# Fitting a two-helix minibinder to a cyclic nucleotide-binding domain-containing protein

The site on this cyclic nucleotide-binding domain-containing protein is a long, mostly helical surface where hydrophobic side chains alternate with charged and polar ones. A binder has to cover the greasy parts without cutting the polar groups off from water or hydrogen-bond partners.

Target sequence: MGLNDDLETLSRVPLLSLIEPDGLRLLAFAAETRILRAGDVLFRRGDDADGGYIVVSGAIALDARDNGAPADYVARPGTLIGESALLTDCIRPATAIAREPSSVMKLQRSLVHRVLGEFPASTRALHAAIAARLVAFSSELGAVRDSIDAADIAPDRGDPTGQA

Starting binder: MSKEERKEKIEKAKELVEEYKKELDEIIKEINKLSEKLDLDSVLEFYDIVLKAEKRSYEIFAEIEEILKEIEKS

The binder has 74 residues, so every higher residue number below belongs to the target. Its two helices, joined by a short loop, lie along the target's I130, L134, F137, L141 and I148, while the start of helix 2 reaches L87 and H113.

All structures and binding changes here are predictions, not measurements. Each variant is built on and compared with the template, meaning the best design so far.

## I31V

Predicted engagement of the target persists essentially unchanged with I31V. In helix 1, I31 lies against the target's H127 and A131, with a backbone hydrogen bond to H127. The smaller valine touches L134 instead, and the binder's S35 picks up a hydrogen bond to H127, which may compensate. The starting design remains the template.

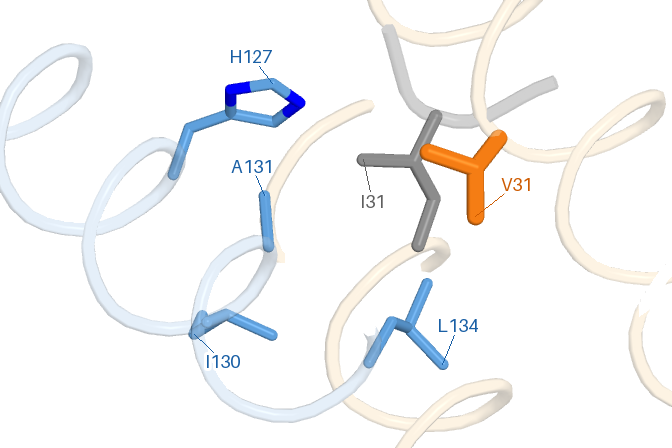
I31V near the target's H127, A131 and L134, with the old side chain gray, the new one orange and target residues blue. Throughout, dashed lines are the polar contacts of just the one model drawn; only those that persist from model to model count as bonds in the text.

## K21Y

For K21Y, we'd expect binding on par with the template's. This helix 1 lysine hydrogen-bonds to the target's S138, whereas tyrosine rests on L141 and R145. Nearby, the binder's I27 and I28 lose contact with L134. The gains and losses seem to cancel, and lysine stays.

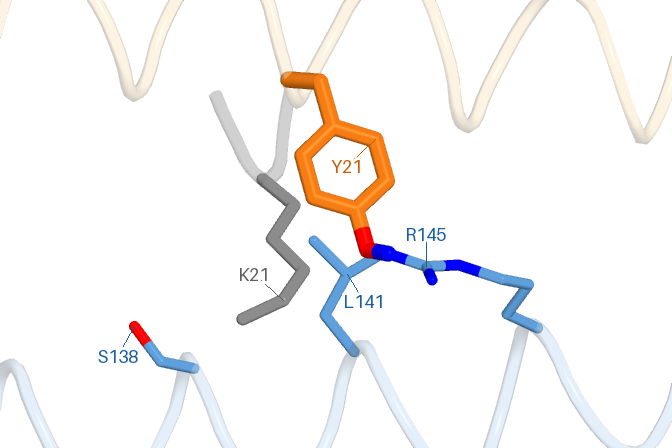
K21Y with the target's S138, L141 and R145.

## I31V and V50L

Here's the deal with I31V plus V50L: it is predicted to bind far better. V31 keeps isoleucine's contacts this time. In helix 2, V50 reaches only the target's I130 and L134, while leucine adds R133 and F137.

Since I31V alone is neutral, V50L is the likely source of the gain, presumably because its longer side chain fills space between these residues. Both substitutions enter the template.

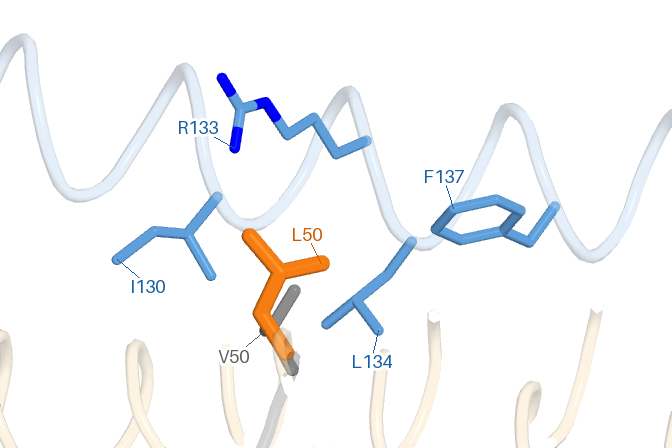
V50L with the target's I130, R133, L134 and F137.

## L38Y

The L38Y variant is modelled to be about as good a binder as the template. L38, in the loop, touches the target's R124 and H127, and tyrosine keeps only R124. The larger ring apparently offers no net advantage, so it is not kept.

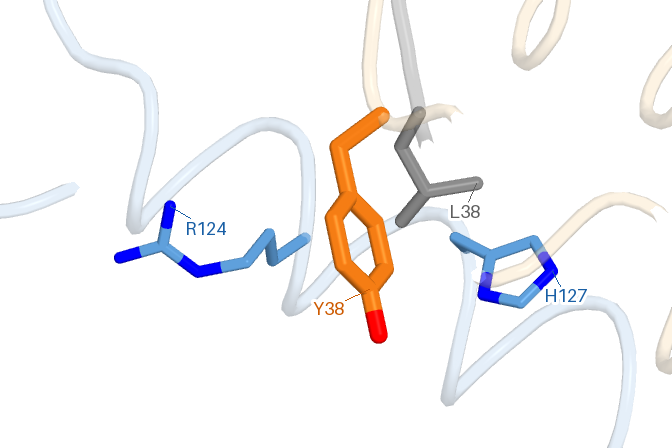
L38Y beside the target's R124 and H127.

## I28K

In this binder, I28K sharply reduces predicted binding. I28, in helix 1, covers the target's L134 and V135. Lysine gives up both for a hydrogen bond to S138, while the binder's K21 loses its own bond to that serine. Hydrophobic cover is probably being traded away for no extra polar pairing. Isoleucine stays.

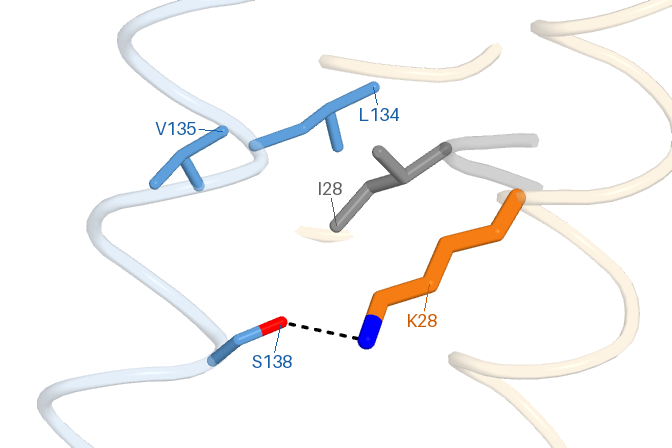
I28K with the target's L134, V135 and S138.

## K21H and S57W

Modelled against the target, K21H with S57W shows a loss in affinity. Histidine replaces lysine's hydrogen bond to S138 with one to R145. In helix 2, tryptophan extends serine's contact with F137 to L141 and V144, but the binder's D25 and V31 lose hydrogen bonds to the target. The bulky ring may shift the helices, though either substitution could be responsible. Neither is kept.

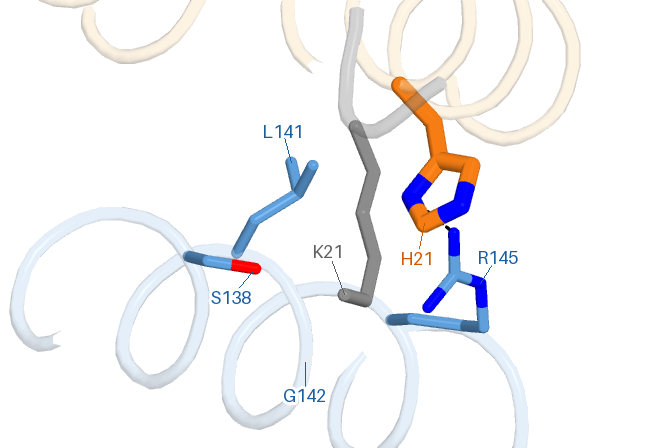
K21H with the target's S138, L141 and R145.

## S57L

Predicted engagement intensifies with S57L. Serine touches only the target's F137, while leucine spans F137 and L141, and the binder's A53 also comes against F137. K21 loses contact with L141 and R145, but the net gain makes chemical sense, since a small polar side chain is poor cover for two hydrophobic ones. S57L joins the template.

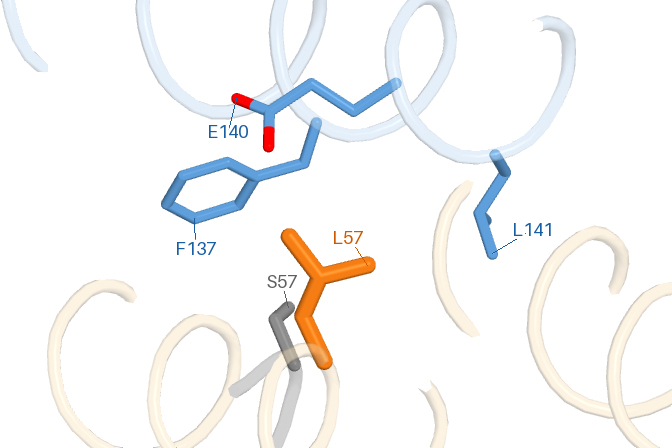
S57L with the target's F137, E140 and L141.

## Y20Q and L44V

With Y20Q and L44V, we'd expect much weaker binding than the template's. In helix 1, glutamine still touches the target's L141, but offers a polar amide in place of a ring. Early in helix 2, valine keeps H113 and loses leucine's contact with L87. Both plausibly thin the hydrophobic cover, and their effects can't be separated. The template stands.

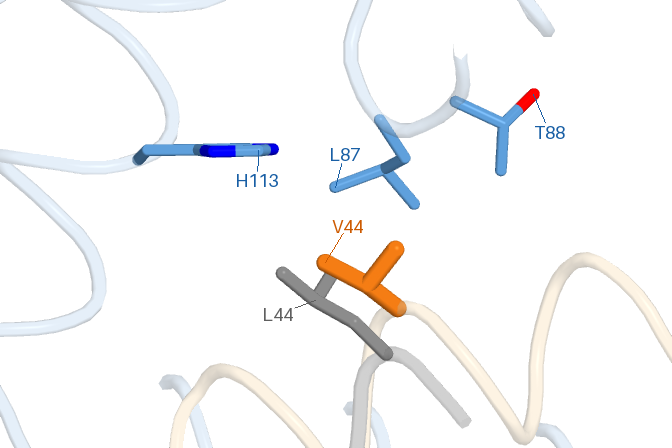
L44V with the target's L87, T88 and H113.

## D48K

For D48K, the prediction is that it binds about the same. Aspartate in helix 2 hydrogen-bonds to the target's T88, and lysine simply leans on it. Tolerance of a charge reversal suggests that this bond contributes little, perhaps because water can replace it. D48 is retained.

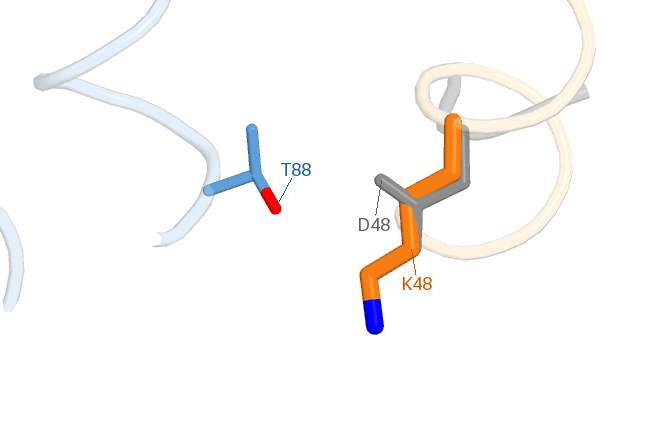
D48K beside the target's T88.

## I28F and Y47L

The variant carrying I28F and Y47L is computed to be a far worse binder than the template. F28 keeps the target's L134 but loses V135. In helix 2, Y47 spans S84, L87, T88 and I130, and leucine no longer reaches S84. The binder's E18 also loses its salt bridge to R145. Both new side chains are hydrophobic, so shape or reach may be the problem, though the pair doesn't reveal where. Both are dropped.

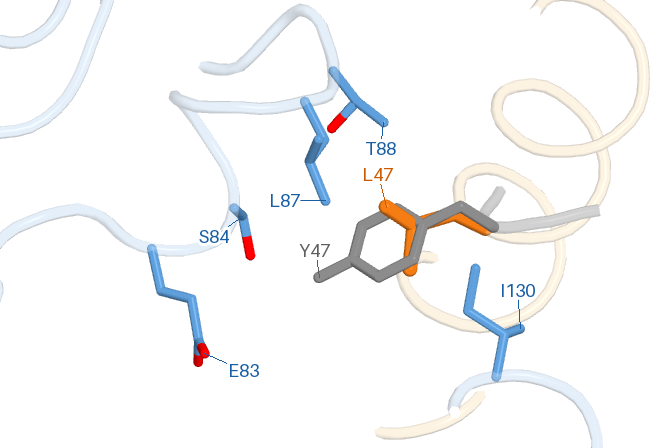
Y47L with the target's S84, L87, T88 and I130.

## L51M and L57F

Together, L51M and L57F reduce predicted binding. In helix 2, L51 rests on the target's S84, while methionine only grazes S84 and R133. F57 keeps F137 and L141 and adds E140, but the binder's A53 and F61 lose contact with F137 and E140, respectively. The ring may crowd its neighbours, or the looser methionine may be at fault. Both leucines stay.

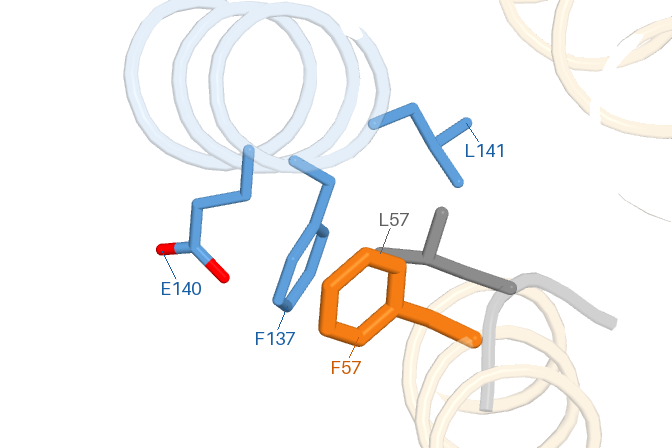
L57F with the target's F137, E140 and L141.

## I28K and V43L

The combination of I28K and V43L gives a computed loss in affinity. K28 again bonds to the target's S138 while K21 lets go, and it keeps L134 but not V135. Early in helix 2, L43 retains valine's contacts with T123, L126 and H127 and adds a backbone hydrogen bond to H127. The loss fits the earlier I28K result, leaving the role of V43L unresolved here. Neither carries forward.

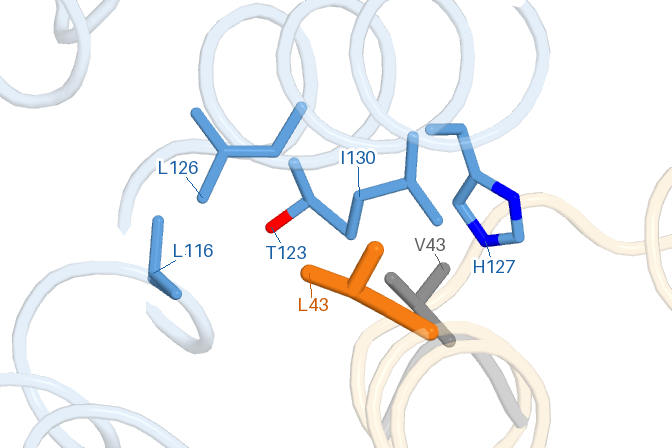
V43L with the target's T123, L126 and H127.

## D25T

Modelled engagement wanes with D25T. This helix 1 aspartate only brushes the target's S138, and threonine makes no lasting contact, so direct contacts explain little. Elsewhere, the binder's E18 loses its salt bridge to R145 and K21 its hydrogen bond to S138. Threonine favors helices less than many residues do and may unsettle this stretch. D25 remains.

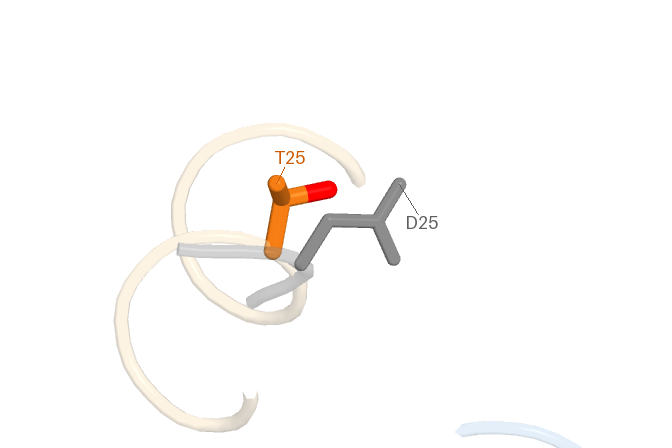
D25T, with the old binder laid onto the new pose and no target residue near enough to draw.

## E54G

For E54G, we'd expect binding to match the template's. In the starting design, this helix 2 glutamate forms a salt bridge with the target's R133, but in the template it only lies against F137. Glycine hardly reaches that ring, suggesting the side chain is dispensable for binding. With nothing gained, E54 stays.

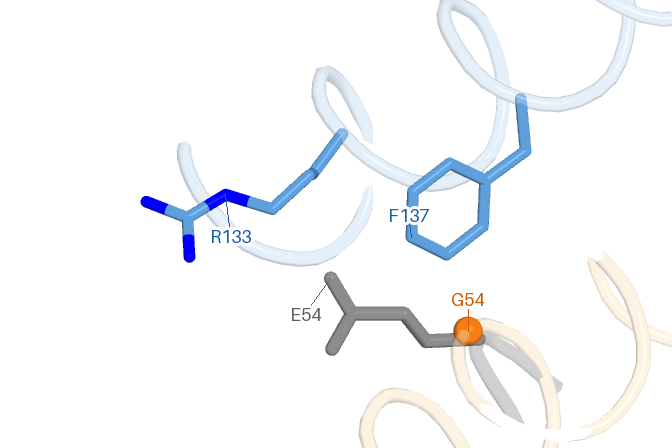
E54G near the target's R133 and F137.

## V17I

As for V17I, it is predicted to bind about equally well. In helix 1, isoleucine extends valine's contact with the target's L141 to V144 and R145. Meanwhile, the binder's A13 and I64 both lose I148, so the packing seems to be redistributed without improving. Valine is retained.

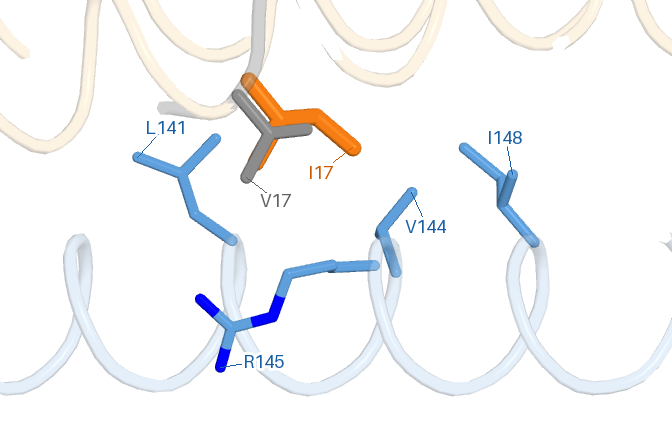
V17I with the target's L141, V144, R145 and I148.

## V43L

On its own, V43L makes a worse predicted binder than the template. Leucine touches the same target residues as valine, T123, L126 and H127, and adds the backbone bond to H127, while the binder's D48 loses its bond to T88. That bond looks expendable in D48K, so the contacts don't explain the drop. The larger side chain may simply fit less comfortably. V43 stays.

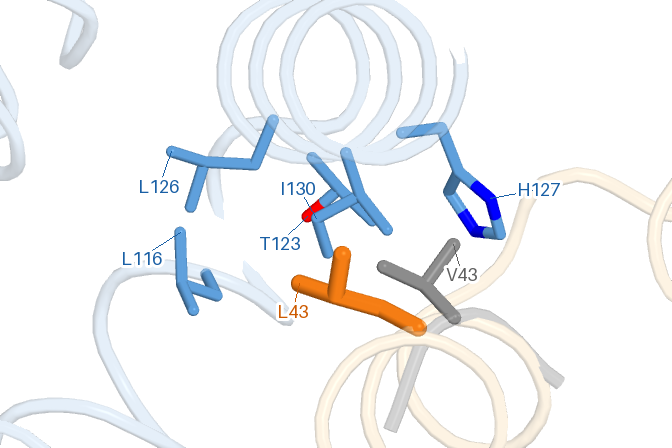
V43L among the target's L116, T123, L126, H127 and I130.

## D39H and F61R

D39H with F61R greatly reduces modelled binding. Loop position 39 only skims the target's T123 with either residue. In helix 2, arginine keeps phenylalanine's contacts with E140 and V144 and adds a salt bridge to E140, while the binder's K21 and V31 lose hydrogen bonds. A charged group may be a poor replacement for a ring beside V144, but D39H could also contribute. Both are discarded.

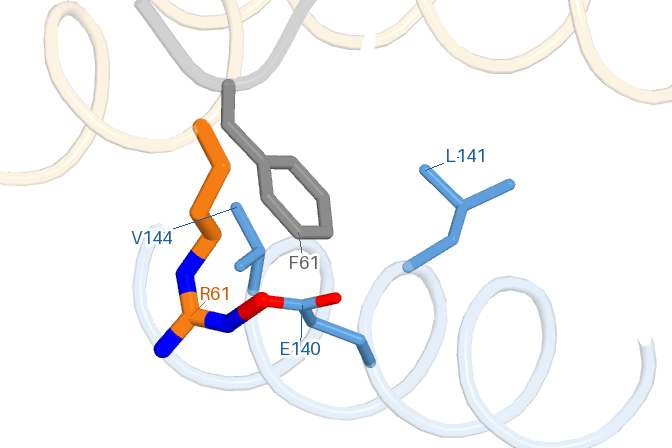
F61R with the target's E140, L141 and V144.

## V17D and A53Y

Pairing V17D with A53Y brings a predicted loss in affinity. Aspartate leaves the target's L141, touches I148 and forms a salt bridge with R145. In helix 2, tyrosine loses alanine's contact with F137 and finds no stable replacement. The binder's I28 also comes off L134 and V135. Lost hydrophobic contact plausibly outweighs the new ion pair, whichever substitution drives it. The template is unchanged.

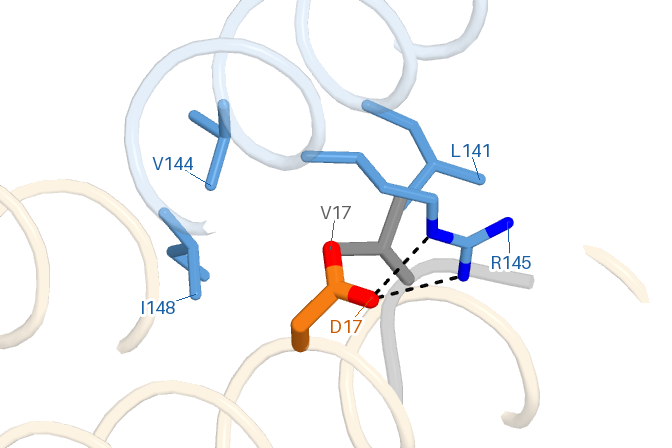
V17D with the target's L141, R145 and I148.

## L50F and E72Y

With L50F and E72Y, computed engagement falls steeply. F50 meets the same target residues as leucine: I130, R133, L134 and F137. At the end of helix 2, glutamate barely reaches R157, while tyrosine settles on A151. The binder's V31 loses A131 and its backbone bond to H127. A ring at 50 may wedge the helices away from the target, although E72Y can't be excluded. Neither is adopted.

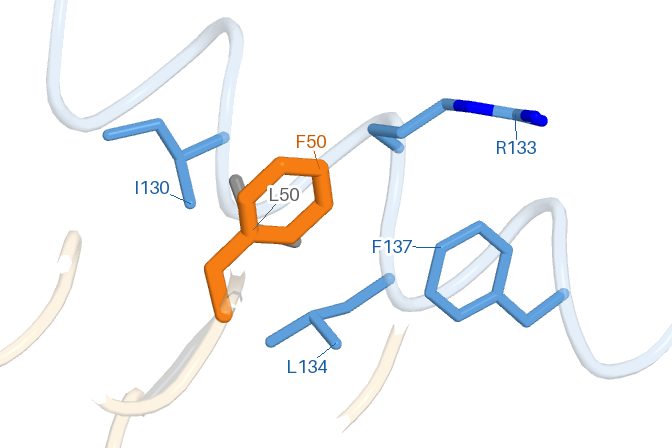
L50F with the target's I130, R133, L134 and F137.

## What this target wants from a binder

The best design carries I31V, V50L and S57L. It is predicted to bind far better than the start, with a confidently modelled interface.

Final binder: MSKEERKEKIEKAKELVEEYKKELDEIIKEVNKLSEKLDLDSVLEFYDILLKAEKRLYEIFAEIEEILKEIEKS

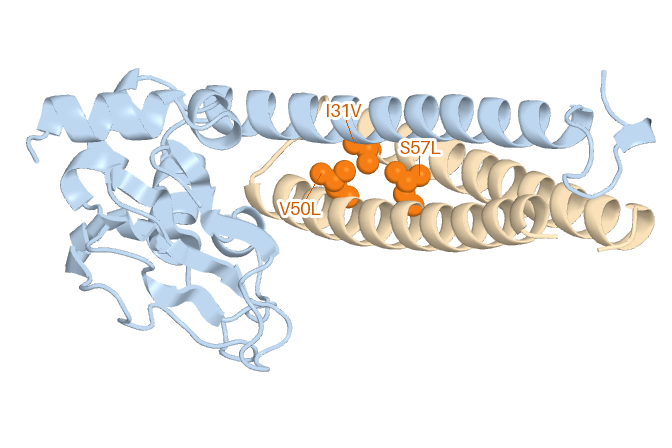
The final complex, with the target pale blue, the binder pale orange and the side chains that differ from the start as orange spheres.

The predictions favor medium-sized aliphatic side chains along the target's hydrophobic strip. Leucine at binder position 50 bridges I130, L134 and F137, and leucine at 57 joins F137 to L141. Variants with aromatics at either position fare worse, though each carries a second substitution. Position 28 favors isoleucine over lysine against L134 and V135, and 43 favors valine over leucine. Positions 17 and 31 accept either valine or isoleucine.

The binder's Y20, L44, Y47 and F61 supply further packing and are sensible to keep, on the weaker evidence of paired substitutions. Among polar residues, K21, D48 and E54 each tolerate a very different replacement, whereas D25 is preferred to threonine despite its slight contact.

The predictions argue against trading hydrophobic cover for a new hydrogen bond or salt bridge, and against adding bulk where a side chain already fits. They favor lengthening a small side chain just enough to reach neighbouring hydrophobic residues on the target.